# Nanobody edits against a YlxQ family protein

The target is a YlxQ family RNA-binding protein from Alkalicoccus.

Target sequence: MNSKQKSLIGLMLRAGALIMGEELAVKAIQTKKAKAVIISKDASENTLKKISDKCNYYKVPLIQTGDRYEIGEALGKEARVVLALTDKGFAEAFMKHEVKSAE

Starting nanobody, numbered sequentially along the chain: EVQLVESGGGLVQPGGSLRLSCAASGVDSDNSAMGWFRQAPGKGREFVATHLRVSWIDRTNYADSVKGRFTISRDNAGNSVYLQMNSLRAEDTAVYYCLFRPLLRSSPSEKTNYWGQGTQVTVSS

Predicted structure:
Amino acid sequence: MNSKQKSLIGLMLRAGALIMGEELAVKAIQTKKAKAVIISKDASENTLKKISDKCNYYKVPLIQTGDRYEIGEALGKEARVVLALTDKGFAEAFMKHEVKSAE
Amino acid sequence: EVQLVESGGGLVQPGGSLRLSCAASGVDSDNSAMGWFRQAPGKGREFVATHLRVSWIDRTNYADSVKGRFTISRDNAGNSVYLQMNSLRAEDTAVYYCLFRPLLRSSPSEKTNYWGQGTQVTVSS
């Protein structure tokens, strides 16, 4: 995750546009509140499979980036593995910076 | 299996034009980004242009260094991406790589990025 993306997820949290946690993210995917989902690169195989299957079924973009500690730090929280982005504008801005990365 | 086949590289004089093509197979081009990166000798890969297509976004983005000179396009099916490069300069000399980035994953083991082998563009007198 680059510094722009870290700043964006901090803004999303303050704006109420971010859902944290695997179970709440799954609910956000199923109810179409999630416009995109972030999953850390260090997610377990089981978590990645579960989130990937839900995102694929409901046609929600899934971005794998960062590790759980850098995500938590950017939010001022403990380690976080799964985030759901609920605002289209924020989700677009995050994906713009992701697709510009070679990594 | 995802495969990307690049073509259109070559030697061109400053001010000239080239058109790069990238044909993707084994892809679902909806809900993905496709685009171009480049790597000059002794440098890392740098972003050139992307086309991001998901159900609620259809957006192109360009590096500042190529805006107004390069145009990215995608065919109707979205499985091929093109880069029209006009007003070429010596600093555009690089290996150009096609990128496919799926945003809907068919399995947990699917890669986050798929790269072509690259095509050389050389701008020299």

All structures and binding changes here come from computer prediction, with nothing measured in the lab.

## CDR2 and CDR3 against the target's helices and strands

Problem: Binder I57, in CDR2, rests against target E92. What does I57L do?

Solution: The mutant scores above the start and becomes the working design. Leucine still touches E92, while binder L52 and V54 gain contact with target M95, and binder N31 hydrogen-bonds to the target's K59 backbone. The differently branched side chain may help the loop settle.

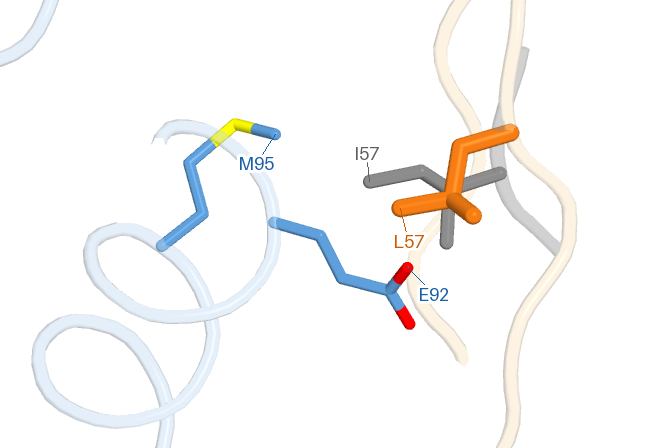
I57L near target E92 and M95, with the old side chain gray, the new one orange and target residues blue. Dashes in these pictures mark polar contacts in a single prediction; the description keeps to bonds found in a majority of the models.

Problem: Binder R59 forms a salt bridge with target E92, and P108 in CDR3 grazes target L48. How do R59H and P108W fare together?

Solution: They rank far worse and are dropped. Tryptophan lies against target L48 and K49, but histidine hardly reaches E92. The lost charge pair is a plausible cause, though replacing proline could also unsettle CDR3.

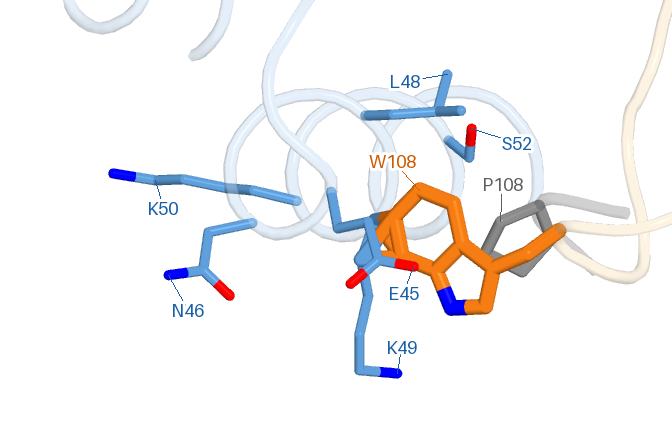
P108W with target E45, N46, L48, K49, K50 and S52.

Problem: Binder W56, in CDR2, touches target K35, K88, A91, E92 and M95 and hydrogen-bonds to the K35 backbone. What follows from W56V?

Solution: Predicted binding is greatly reduced, so tryptophan stays. Valine makes no lasting target contact, probably because it is too short to span this patch and has no side-chain hydrogen-bond donor.

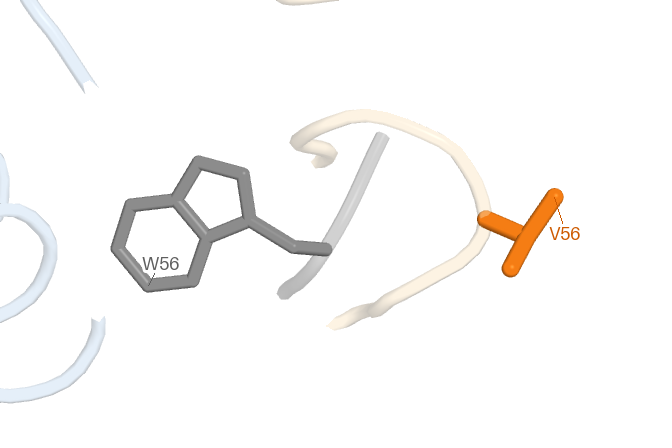
W56V, with the old binder laid onto the new pose and no target residue close enough to draw.

Problem: Binder L103, in CDR3, sits against target P61 and shares a backbone hydrogen bond with target L62. How does L103I compare?

Solution: It scores below the working design and is discarded. Isoleucine keeps both interactions and adds target I63, although binder N31 loses its hydrogen bond. The contacts give no clear explanation.

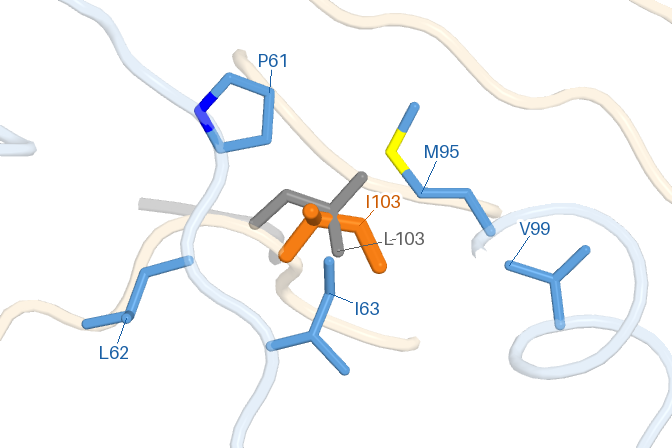
L103I with target P61, L62, I63, M95 and V99.

Problem: Binder W56 covers the target's K35 and K88 patch and donates a hydrogen bond there. What happens with W56Q?

Solution: The result is a large predicted loss, and the edit is rejected. The binder shifts position, leaving glutamine only brushing target K59. A hydrogen-bond donor without a broad ring seems insufficient.

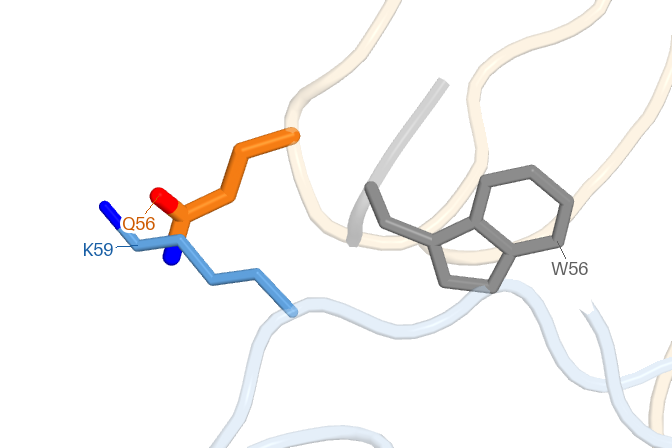
W56Q near target K59, with the old binder laid onto the new pose.

Problem: Binder V54 contacts target P61 and M95, and binder L104 contacts target K59. What do V54F and L104E do together?

Solution: The mutant ranks far worse, and neither edit is kept. Phenylalanine retains valine's partners, but binder L52 moves from target M95 to V99. Glutamate leaves K59 and only skims target N56 and L62. Crowding by the ring or a poorly placed charge could be responsible.

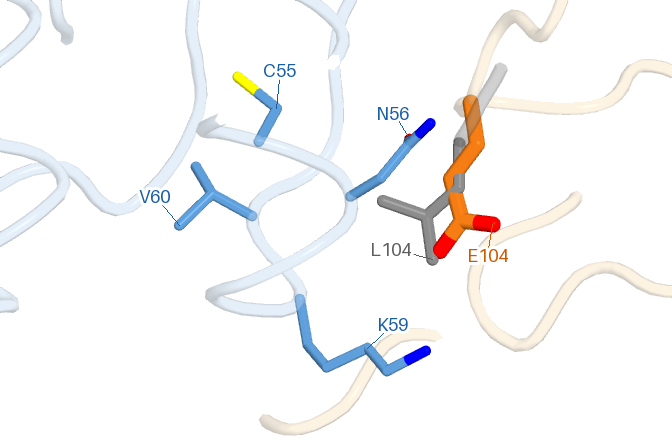
L104E with target C55, N56, K59 and V60.

Problem: Binder L103 meets target P61 with its side chain and target L62 with its backbone. What is the effect of L103P?

Solution: It scores far below the working design, which stands. Position 103 loses steady contact, and binder L104 and R105 lose interactions too. Proline lacks a backbone NH and restricts the chain, which likely breaks the pairing with the target strand.

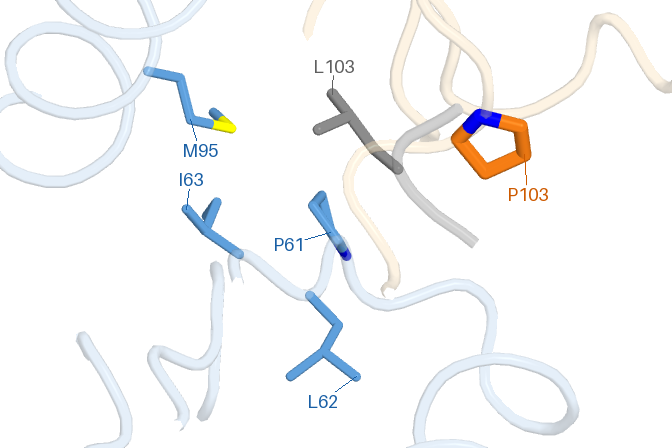
L103P with target P61, L62, I63 and M95.

Problem: Binder N31, in CDR1, hydrogen-bonds to the target's K59 backbone, while L103 touches target P61 and L62. How do N31E and L103V fare?

Solution: Predicted binding is essentially unchanged, and the pair is not adopted. Glutamate scarcely meets K59, and valine keeps the backbone bond but loses P61. New contacts from binder L99 and W115 to the target's tail may compensate.

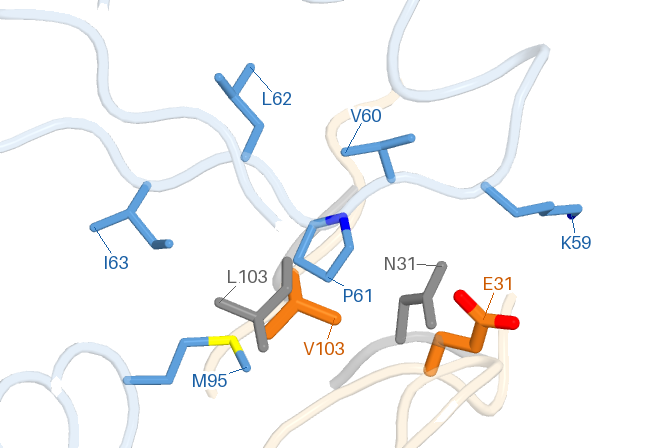
L103V and N31E with target K59, V60, P61, L62, I63 and M95.

Problem: Binder A33, in CDR1, touches target V99, and binder R59 pairs with target E92. What comes of A33I with R59K?

Solution: The pair ranks worse and is set aside. Both contacts survive, but binder F37 loses target K100 and S101, and binder R101 loses V99. Isoleucine may push the target's tail away, or lysine may substitute imperfectly for arginine.

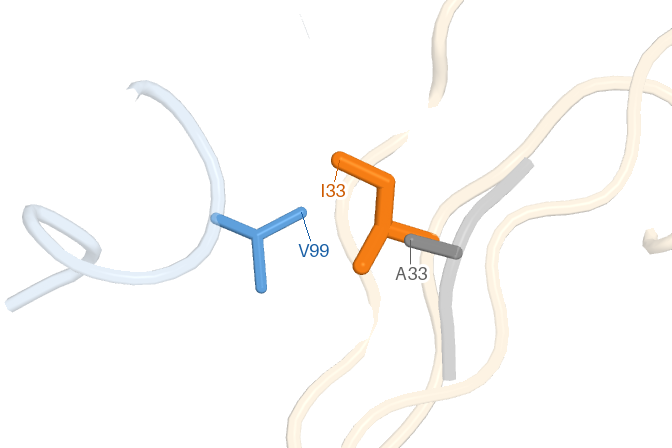
A33I beside target V99.

## CDR3 and CDR1 around the target's Q64, K59 and tail

Problem: Binder T112, in CDR3, has no stable target contact. What does T112L change?

Solution: It brings a predicted gain and joins the working design. Leucine reaches target Q64, while binder L99 and W115 engage target A102 and E103, respectively. Binder N31 loses its hydrogen bond. The longer nonpolar side chain probably helps by covering more of the target strand.

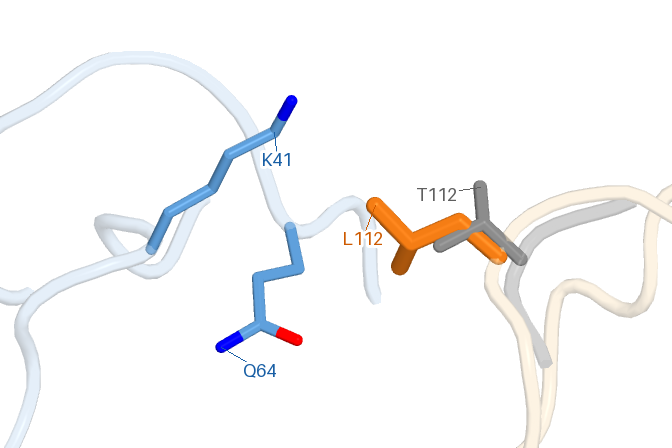
T112L with target K41 and Q64.

Problem: Binder S55, in CDR2, grazes target K59, and L99, in CDR3, touches target A102. How do S55A and L99D compare?

Solution: The mutant ranks about level and is not kept. Alanine grazes K59 as serine did, aspartate loses A102, and binder W115 lets go of target E103. These tail contacts appear dispensable, although gains elsewhere may mask a cost.

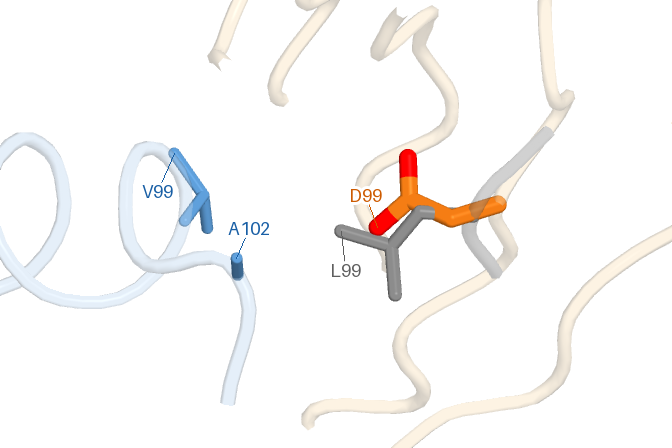
L99D with target V99 and A102.

Problem: Binder L103 still lies against target P61 and bonds to the L62 backbone. What does L103E do?

Solution: Predicted binding is reduced, so leucine remains. Glutamate preserves both interactions but brings a charge into largely nonpolar surroundings, where shedding water is probably costly.

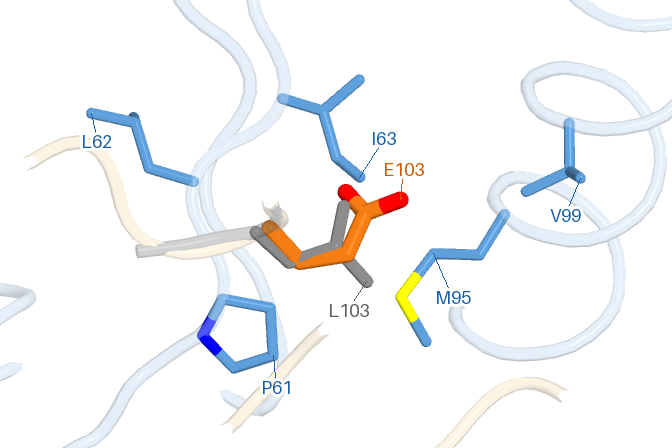
L103E with target P61, L62, I63, M95 and V99.

Problem: Binder R105, in CDR3, touches target L62 and hydrogen-bonds to Q64, while its backbone bonds to target N56. What follows from R105I?

Solution: The mutant scores about the same, and arginine stays. Isoleucine keeps L62 and the backbone bond but loses Q64, suggesting that the Q64 hydrogen bond adds little.

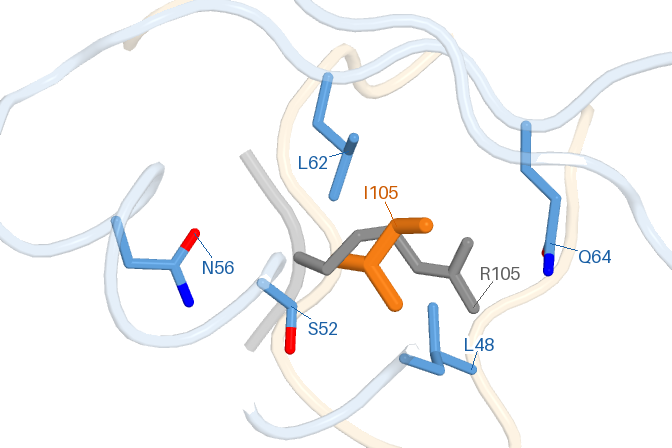
R105I with target L48, S52, N56, L62 and Q64.

Problem: Binder N31 now only brushes target K59, and S109, in CDR3, has no steady contact. How do N31L and S109T fare?

Solution: Predicted binding is improved, and both edits enter the working design. Leucine lies across target K59, V60 and P61. Binder D30 gains a salt bridge with K59, and binder S55 a hydrogen bond to its backbone. Threonine makes no lasting contact, so leucine is the likelier contributor, though neither edit is tested alone.

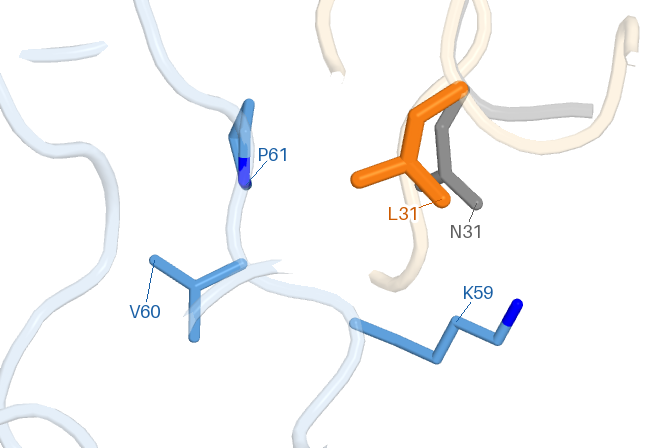
N31L with target K59, V60 and P61.

Problem: Binder L99 rests on A102 in the target's tail. What is the effect of L99Y?

Solution: There is no appreciable predicted change, so leucine is retained. Tyrosine keeps A102 and adds target V99. Together with the aspartate mutant, this suggests a tolerant position.

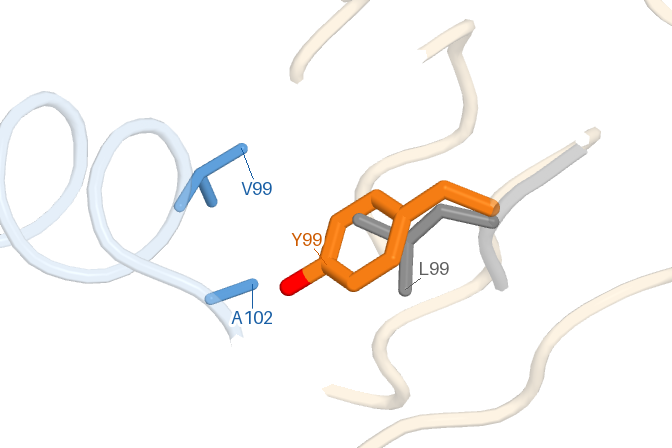
L99Y with target V99 and A102.

## CDR2 and CDR3 around the target's K35, M95 and L62

Problem: Binder W56 spans target K35, K88, A91, E92 and M95 and bonds to the K35 backbone. How does W56Y compare?

Solution: It ranks alongside the working design without replacing it. Tyrosine keeps K35, K88 and the hydrogen bond while giving up the other partners. Given the valine and glutamine results, what seems to matter is an aromatic ring that reaches the lysines and carries a donor.

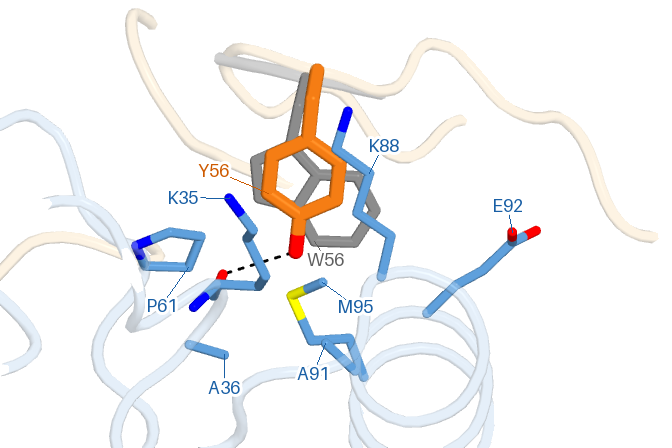
W56Y with target K35, A36, P61, K88, A91, E92 and M95.

Problem: Binder L104 now lies against target N56. What happens with L104I?

Solution: Predicted binding holds steady, and the edit is left out. Isoleucine only skims target N56 and L62, so a close fit seems unnecessary here. Whether a charge is tolerated remains open, since L104E came with V54F.

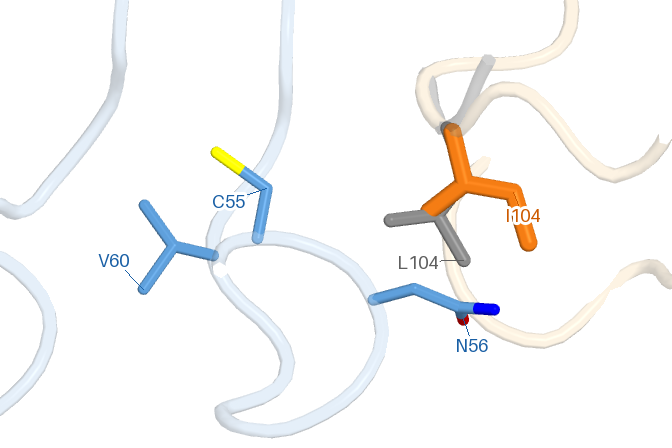
L104I with target C55, N56 and V60.

Problem: Binder L52, in CDR2, presses against target M95. What does L52E do?

Solution: The predicted loss is large, and leucine stays. Glutamate hydrogen-bonds to the target's K96 backbone but gives up M95. That bond probably cannot repay the lost hydrophobic contact and the cost of partly burying a charge.

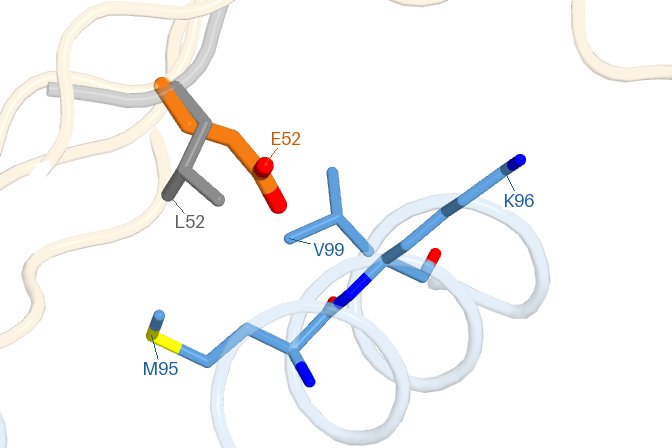
L52E with target M95, K96 and V99.

Problem: Binder R105 touches target L62 and hydrogen-bonds to Q64. How does R105L fare?

Solution: It scores level with the working design and is not adopted. Leucine loses Q64 but keeps L62, and its backbone bonds to target S52 and N56. As with isoleucine, a nonpolar side chain appears sufficient.

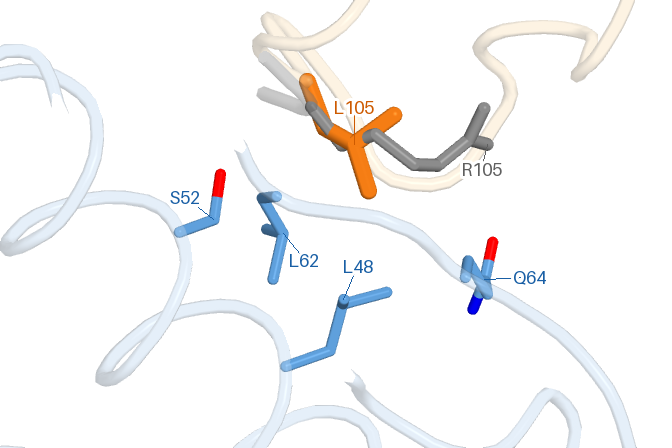
R105L with target L48, S52, L62 and Q64.

## The whole interface

The best design carries N31L, I57L, S109T and T112L. It ranks far better than the start, and its interface is predicted with confidence.

Final sequence: EVQLVESGGGLVQPGGSLRLSCAASGVDSDLSAMGWFRQAPGKGREFVATHLRVSWLDRTNYADSVKGRFTISRDNAGNSVYLQMNSLRAEDTAVYYCLFRPLLRSSPTEKLNYWGQGTQVTVSS

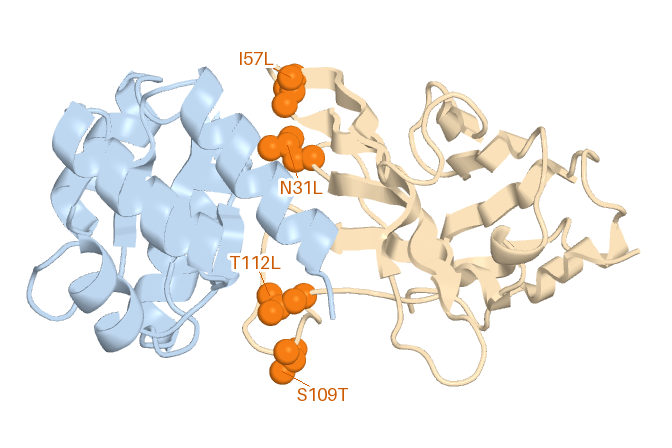
The final complex, with the target pale blue, the binder pale orange and side chains that differ from the start as orange spheres.

The predictions favor an aromatic hydrogen-bond donor, tryptophan or tyrosine, at binder position 56 against target K35 and K88. They favor leucine at binder 52 against target M95, and at binder 103, where the side chain meets target P61 and the backbone pairs with L62.

Around this core, leucine is favored at binder 57 beside target E92, at 112 against Q64, and probably at 31 across target K59 to P61. Binder R59, paired with E92, and the small A33 and V54 are safest retained, although the evidence comes only from combined edits. Binder positions 99 and 105 accept varied side chains, and 104 accepts isoleucine.

The predictions argue against valine or glutamine at binder 56, glutamate at 52, and proline, glutamate or isoleucine at 103. Extra contacts alone do not ensure a predicted gain: the favored designs preserve the aromatic anchor and backbone pairing while extending nonpolar contact around them.